# Fitting an antibody to yeast ribosomal protein mL61

How does a binder cover a nonpolar surface that has charged groups scattered through it? Burying hydrocarbon is favorable, but a charge or backbone group stripped of water needs a new partner. This site on large ribosomal subunit protein mL61 from Saccharomyces cerevisiae poses that problem, mixing leucine, valine, proline and aromatic rings with acidic and basic side chains.

Target sequence: MSKVAQQLKFLNKISATTRLPQILVDPKKYSGLRLTFQTKNHNGHMGARVFWHNYLPTLQFYNPRMKFDVIRIKNEDKQKSVPCKLEILSHEGSVVETIDMRNKMHEDIMKDLLDKIEHVPLPENEIIRVGPQESII

Starting antibody Fv: VH: QVQLVQSGAEVKKPGASVKVSCKASGYSFTYSPINWMRQAPGQGLEWMGWIYTAFNSTKYADKFQGRVTFTLDTSISTAYMELSRLRSDDTAVYYCARASPVSPYFGYWGQGTLVTVSS VL: DVVMTQSPLSLPVTLGQPASISCRSSQSVQTSNGSTFLHWYLQKPGQSPQLLIYKASNRFSGVPDRFSGSGSGTDFTLKISRVEAEDVGVYYCMQSLYLPDTFGQGTKLEIK

Co-folded model of the target and the binder:
Amino acid sequence: MSKVAQQLKFLNKISATTRLPQILVDPKKYSGLRLTFQTKNHNGHMGARVFWHNYLPTLQFYNPRMKFDVIRIKNEDKQKSVPCKLEILSHEGSVVETIDMRNKMHEDIMKDLLDKIEHVPLPENEIIRVGPQESII
Amino acid sequence: QVQLVQSGAEVKKPGASVKVSCKASGYSFTYSPINWMRQAPGQGLEWMGWIYTAFNSTKYADKFQGRVTFTLDTSISTAYMELSRLRSDDTAVYYCARASPVSPYFGYWGQGTLVTVSS
Amino acid sequence: DVVMTQSPLSLPVTLGQPASISCRSSQSVQTSNGSTFLHWYLQKPGQSPQLLIYKASNRFSGVPDRFSGSGSGTDFTLKISRVEAEDVGVYYCMQSLYLPDTFGQGTKLEIK
């Protein structure tokens, strides 16, 4: 696969093929999202990491004014529990909602977010697809 | 193909209100915010706020809060800006512009509407 | 509010020569993942503003390749490699990361 084709596949993964996070969020109500979870995957933190890698880029692509903060906590002790949460933030910096990400698949974390955050799904004709002669707008 | 056509110039007295229309065509009106800017004679551009059609949600710059109202008529793909309690320093050209959810920059602008406020 | 400061405010240029316009923001207009929300517009005499450059360095559709943008964080530059008569007007930078969206004061480019 050519370097151009690899770049286009990566861009379209963010913009088009990752479907659940293809939503608009009202920038008047929310300033962003904050993820807090540990650097190791034990204690049920794997779903948070996969949400961060697979879903957050698409959320940011369609909501460029929102801030996405990721706080990683170093925890090598499997007996110690540290926060594993997704926070929806207001512009004053207060937490509007908190979602427990522990022991959840990234898809279930996304569905919980959709239940808590006011949003509008993008229709198919508004989904951005990048071709060889196009730049991402 | 994308086009924003604004209503014509207006002359108003201090204390009156003005309502400027912005008719959109060539794109999906529901999913693109409309932004409003103004430019006083010889001056720079000033952002007044936006209306986010997907949420029927408005944000006004603090300077205009309480005097400006943005509304929509989606049946005719038209946005409106109403500015009340006009003062002489509200004399300006008023612009609407289209942004997109992924691109918070203004690729397409209306032609502008001159509002003159004089006694 | 994010203050956008342009320099120079007046730019007389000899036809065919290069021109450079600076824009500085009072805080970074770049997200943590590297996206930059700094844009350049040209307002030709008697016309509405038109988009030239979006996200610091991307030319908008129909913009000649003699226009280029660069910069990151708080410092940005618009360059015109060879000024033409049609380039006369007022150039504005704008940030759109933080509400309210804010414009620079404008740079008036004239042929001397």

Numbering runs sequentially along each chain and follows no antibody convention. Every structure and outcome here is a computed prediction, and none is a laboratory measurement.

At the start, heavy-chain CDR-H2 covers target residues Leu24 to Lys28, while CDR-H1 reaches Pro123 and Glu126. CDR-H3 and the light chain share the target's stretch from Gln60 to Arg65. Each mutant is built from, and compared with, the best design so far, called the reference.

## 1. Heavy-chain Phe55→Arg

Introducing Phe55→Arg is predicted to lower binding sharply. In the reference, this CDR-H2 ring lies against target Leu24, Val25, Asp26, His119 and Val120. The mutant has no reliable placement, so arginine's contacts are unknown, but a flexible, charged side chain probably covers this partly nonpolar patch poorly. Phenylalanine stays.

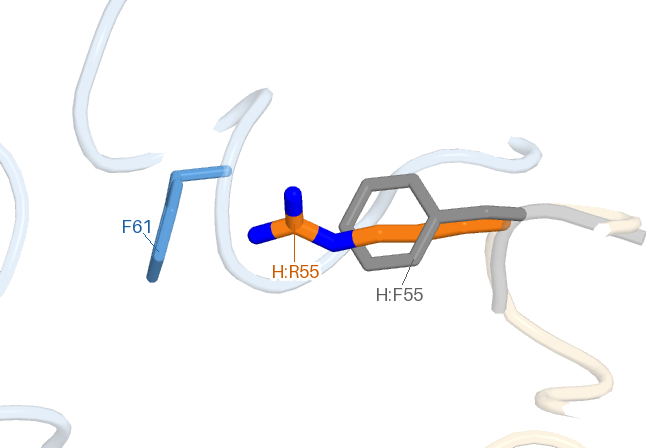
Heavy-chain Phe55→Arg, with the old binder overlaid on the new pose, the old side chain in gray, the new in orange and target Phe61 in blue. Dashes in these pictures mark polar contacts in a single prediction; the description keeps to bonds found in a majority of the models.

## 2. Heavy-chain Phe55→His

Phe55→His, when placed in the reference, shifts predicted binding very unfavorably and is dropped. Again the modelled complex is too uncertain to read. Histidine is aromatic but smaller and more polar than phenylalanine, which suggests that a ring alone does not satisfy this patch.

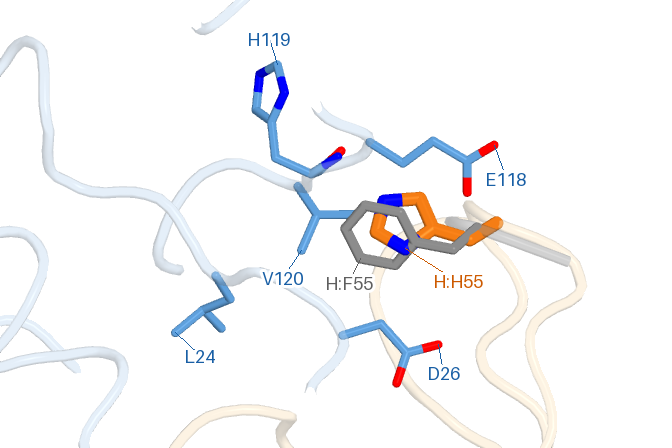
Heavy-chain Phe55→His with target Leu24, Asp26, Glu118, His119 and Val120, the old binder overlaid on the new pose.

## 3. Heavy-chain Thr58→Tyr

Relative to the reference, Thr58→Tyr is expected to be detrimental to binding. This CDR-H2 threonine hydrogen-bonds through its backbone to target Lys28, and tyrosine also bonds to that lysine. Heavy-chain Tyr31 and Phe55 gain packing, while heavy-chain Val102 loses target Ile128. These mixed changes do not clearly explain the decline. Threonine stays.

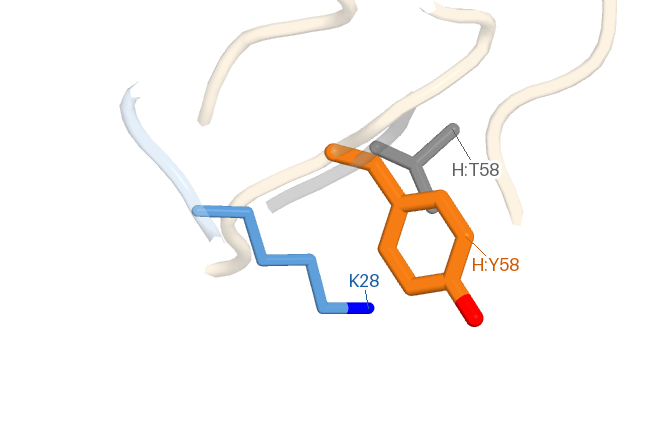
Heavy-chain Thr58→Tyr beside target Lys28.

## 4. Light-chain Thr31→Tyr

Compared with the reference, Thr31→Tyr produces roughly equivalent predicted binding. Threonine has no lasting target contact here in CDR-L1, whereas tyrosine hydrogen-bonds to the backbone of target Met66 and Phe68. Heavy-chain contacts are both gained and lost, and light-chain Phe37 leaves target Pro64. The gains and losses may cancel, and the swap is not kept.

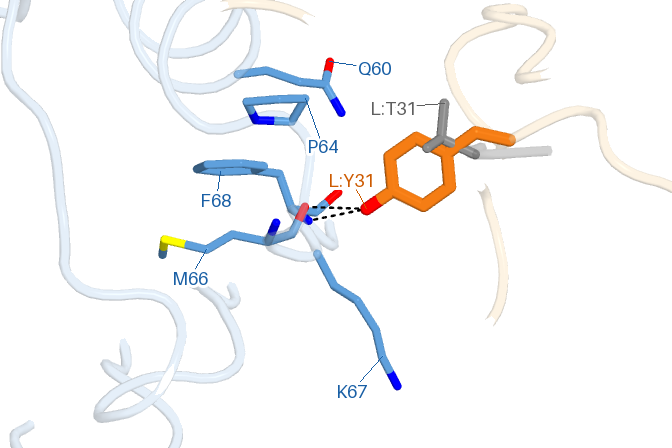
Light-chain Thr31→Tyr with target Gln60, Pro64, Met66, Lys67 and Phe68.

## 5. Heavy-chain Ser103→Gln

Note that Ser103→Gln slightly improves predicted affinity. Neither residue holds a steady contact with the target from this CDR-H3 position, but the backbone of light-chain Ser96 gains a hydrogen bond to target Arg65. The small benefit may therefore be indirect. This mutant becomes the reference.

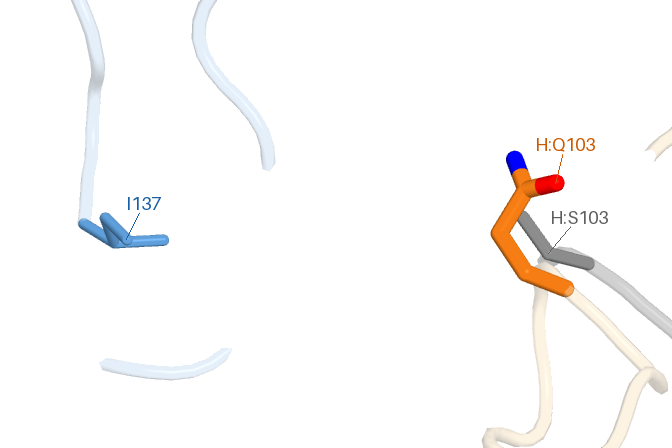
Heavy-chain Ser103→Gln with target Ile137.

## 6. Light-chain Ser35→Leu

For Ser35→Leu, the computed consequence is that binding holds about level. Neither side chain engages the target consistently from this spot in CDR-L1, so leucine's extra hydrocarbon apparently has nothing to cover. Heavy-chain Ser100 and Gln103 gain hydrogen bonds to the target backbone at Ile137 and Ile136, respectively, while light-chain Ser96 loses its bond to target Arg65. Serine stays.

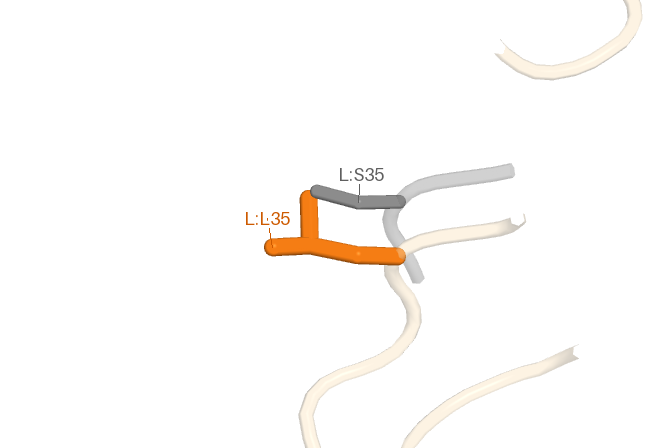
Light-chain Ser35→Leu, with no target residue near enough to draw.

## 7. Light-chain Thr31→Asn

Introducing Thr31→Asn is predicted to raise binding. Where threonine has no stable partner, asparagine hydrogen-bonds to the backbone of target Pro64. Tyrosine at this position also reaches the target backbone, but with contacts lost elsewhere. The compact amide plausibly helps because it adds a bond without disturbing its neighbors. The swap is carried forward.

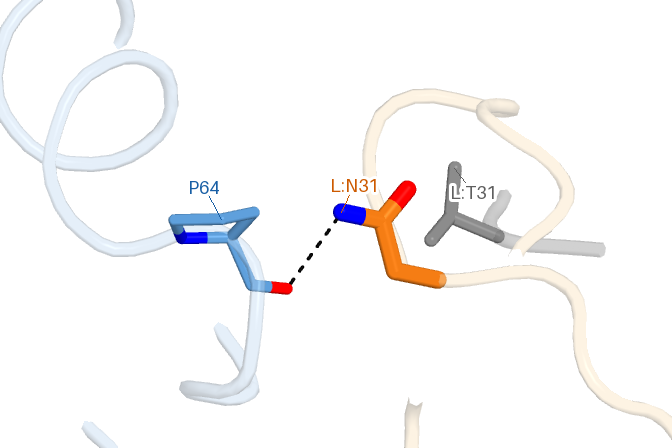
Light-chain Thr31→Asn beside target Pro64.

## 8. Heavy-chain Ser28→Asn and Tyr105→Asn, light-chain Ser32→Gly

These three swaps, when placed together in the reference, shift predicted binding favorably. Heavy-chain Ser28 hydrogen-bonds to target Glu126, and light-chain Ser32 to target Gln60, but their replacements only graze those partners. Heavy-chain position 105 has no persistent target contact before or after.

Elsewhere, heavy-chain Tyr52 settles against target Leu24, and light-chain Leu99 against target Arg65. New packing may outweigh the lost hydrogen bonds, though no single swap can take the credit. All three enter the reference.

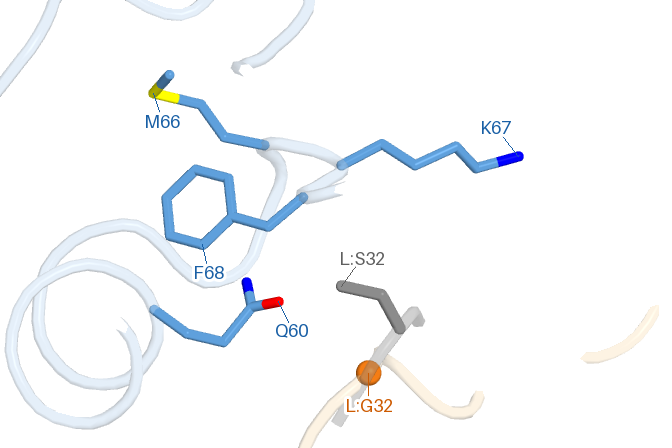
Light-chain Ser32→Gly with target Gln60, Met66, Lys67 and Phe68.

## 9. Light-chain Asn33→Leu

Relative to the reference, Asn33→Leu is expected to be about neutral for binding. This CDR-L1 asparagine rests on target Gln60, and leucine extends the contact to Pro57 and Phe61. Light-chain Tyr54, Lys55 and Asn58 pick up contacts with the target's C-terminal tail, while heavy-chain Tyr52 loses target Leu24. A broader footprint evidently need not be a better one, and asparagine stays.

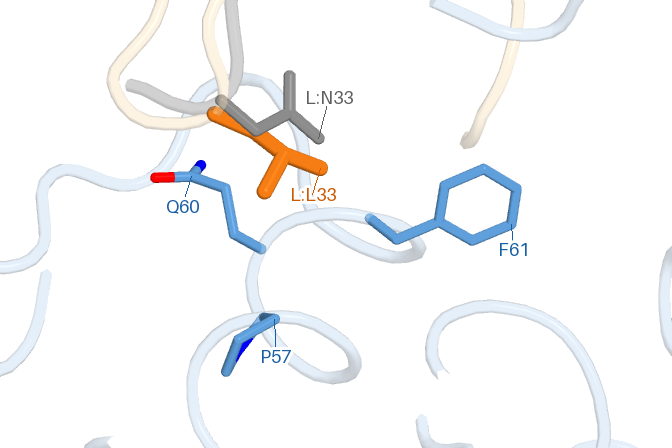
Light-chain Asn33→Leu with target Pro57, Gln60 and Phe61.

## 10. Light-chain Asp101→Pro

Compared with the reference, Asp101→Pro produces looser predicted binding. The CDR-L3 aspartate forms a salt bridge with target Arg65, which proline hardly reaches. Heavy-chain Trp50 gains contact with that arginine but supplies no countercharge. Losing the ion pair is the likely cost, although proline may also constrain the loop. Aspartate stays.

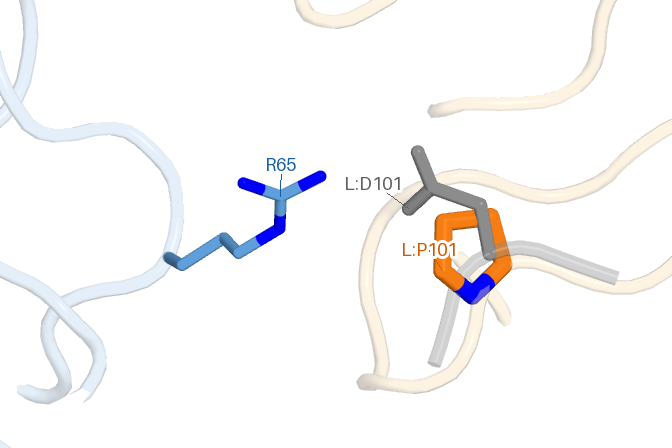
Light-chain Asp101→Pro beside target Arg65.

## 11. Heavy-chain Ser57→Tyr, light-chain Lys55→Val and Ser96→Asp

Note that these swaps together greatly weaken predicted affinity. In the reference, each original residue hydrogen-bonds to the target: heavy-chain Ser57 to Asp26, light-chain Lys55 to the Ile136 backbone, and light-chain Ser96, through its own backbone, to Arg65. The mutant yields no trustworthy arrangement. Crowding by tyrosine or the altered charge could contribute, but the causes cannot be separated. None of the swaps is kept.

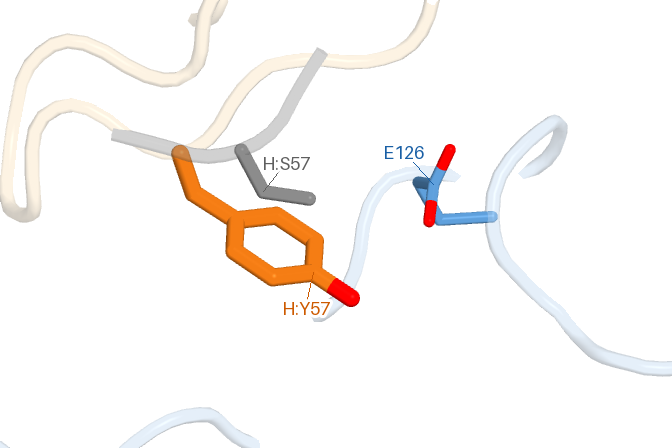
Heavy-chain Ser57→Tyr with target Glu126, the old binder overlaid on the new pose.

## 12. Heavy-chain Phe55→Tyr, light-chain Ser35→Gly and Leu99→Tyr

For this combination, the computed consequence is that binding worsens greatly. In the reference, heavy-chain Phe55 covers its usual patch, light-chain Ser35 now touches target Ile137, and light-chain Leu99 lies against target Arg65. The mutant's contacts cannot be assigned with confidence. A poorly accommodated hydroxyl at heavy-chain position 55 would fit the earlier polar replacements, but either light-chain swap could also be responsible. All three are dropped.

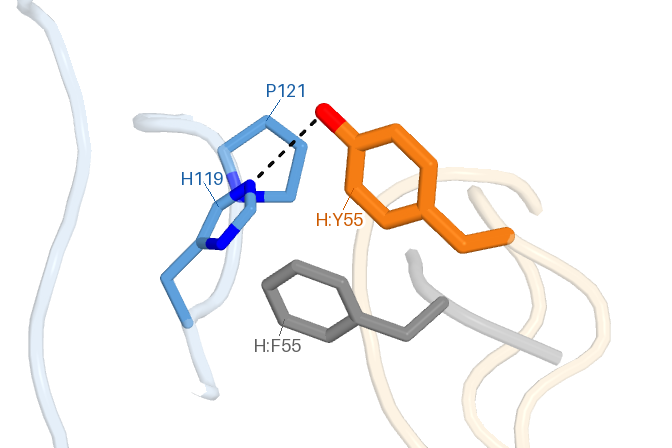
Heavy-chain Phe55→Tyr with target His119 and Pro121, the old binder overlaid on the new pose.

## 13. Heavy-chain Phe55→Arg

Introducing Phe55→Arg into the current reference is again predicted to lower binding sharply. The ring's packing around target Leu24 and Val120 gives way to an uncertain complex. The swaps adopted since the first mutant apparently cannot compensate, so phenylalanine stays.

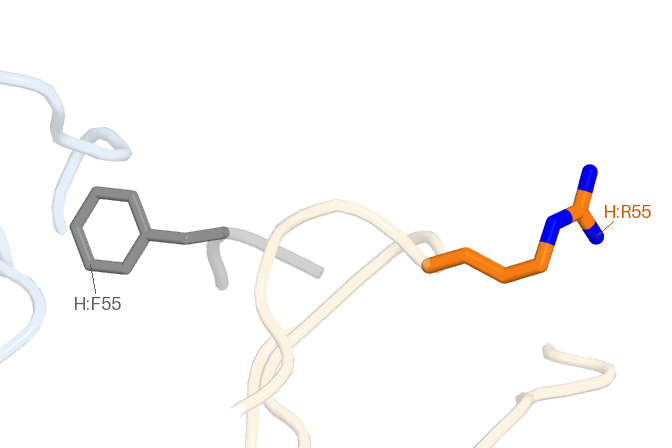
Heavy-chain Phe55→Arg, with the old binder overlaid on the new pose and no target residue near enough to draw.

## 14. Light-chain Ala56→Val

Ala56→Val, when placed in the reference, shifts predicted binding favorably. Neither residue makes a sustained target contact, so the contacts do not explain the gain. The branched side chain might steady CDR-L2, but that is conjecture. The swap is carried forward.

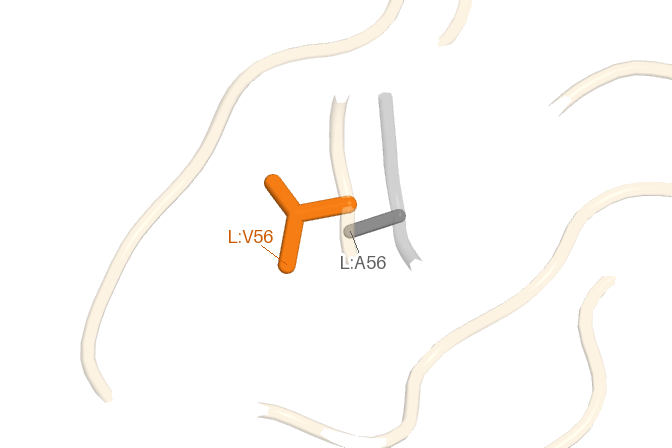
Light-chain Ala56→Val, with no target residue near enough to draw.

## 15. Heavy-chain Pro104→Leu

Relative to the reference, Pro104→Leu is expected to benefit binding. Both residues sit against target Pro64 and Arg65 from CDR-H3. Elsewhere, heavy-chain Ala54 gains target Val120, and heavy-chain Phe55 adds target Pro27 and Glu118, while heavy-chain Tyr31 and Pro101 give up some packing. Leucine stays nonpolar while freeing the backbone from proline's ring, which may let the interface seat better. The swap is kept.

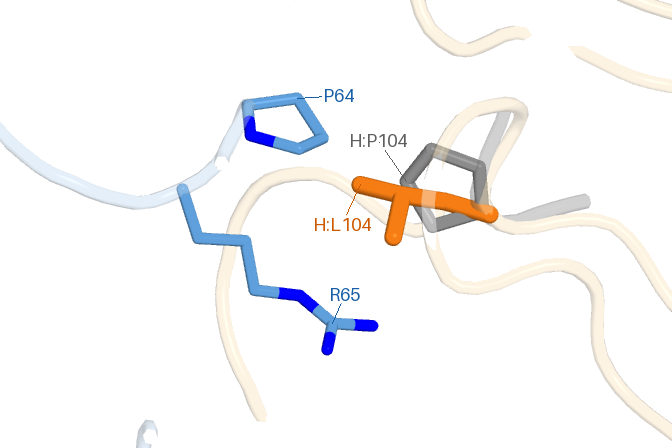
Heavy-chain Pro104→Leu with target Pro64 and Arg65.

## What the target asks of a binder

Mutant 15 is the best design overall, predicted to bind far better than the start and modelled with a confident interface. It carries heavy-chain Ser28→Asn, Ser103→Gln, Pro104→Leu and Tyr105→Asn, with light-chain Thr31→Asn, Ser32→Gly and Ala56→Val.

Final sequence: VH: QVQLVQSGAEVKKPGASVKVSCKASGYNFTYSPINWMRQAPGQGLEWMGWIYTAFNSTKYADKFQGRVTFTLDTSISTAYMELSRLRSDDTAVYYCARASPVQLNFGYWGQGTLVTVSS VL: DVVMTQSPLSLPVTLGQPASISCRSSQSVQNGNGSTFLHWYLQKPGQSPQLLIYKVSNRFSGVPDRFSGSGSGTDFTLKISRVEAEDVGVYYCMQSLYLPDTFGQGTKLEIK

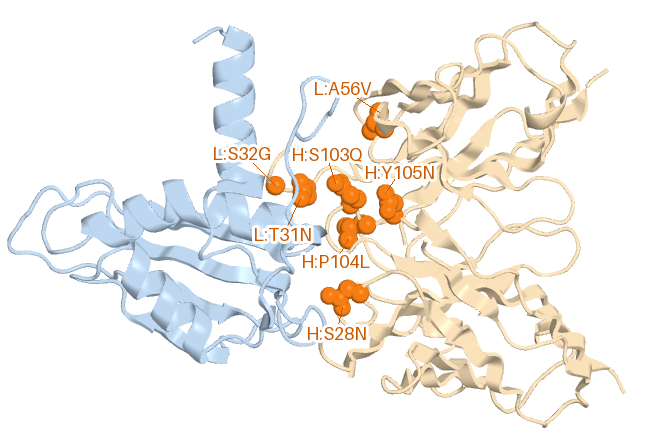
The final complex, with the target in pale blue, the binder in pale orange and side chains that differ from the start as orange spheres.

The predictions favor a nonpolar aromatic ring at heavy-chain position 55, covering target Leu24 to Pro27 and Glu118 to Val120. Heavy-chain Tyr31, Trp50 and Tyr52 extend the aromatic packing, while the small heavy-chain residues Ser57 and Thr58 hydrogen-bond to target Asp26 and Lys28.

Around target Phe61 to Arg65, they favor nonpolar cover from heavy-chain Val102 and Leu104 and light-chain Phe37 and Leu99. The polar groups there call for matched partners: a carboxylate at light-chain position 101 for target Arg65, and a compact amide at light-chain position 31 for the target's Pro64 backbone. Valine is also favored at light-chain position 56, without steady target contact.

The predictions argue against charged or polar replacements for heavy-chain Phe55, a bulky ring at heavy-chain position 58, and removal of the countercharge to target Arg65. They give little reason to add large CDR-L1 side chains whose new contacts come with losses elsewhere.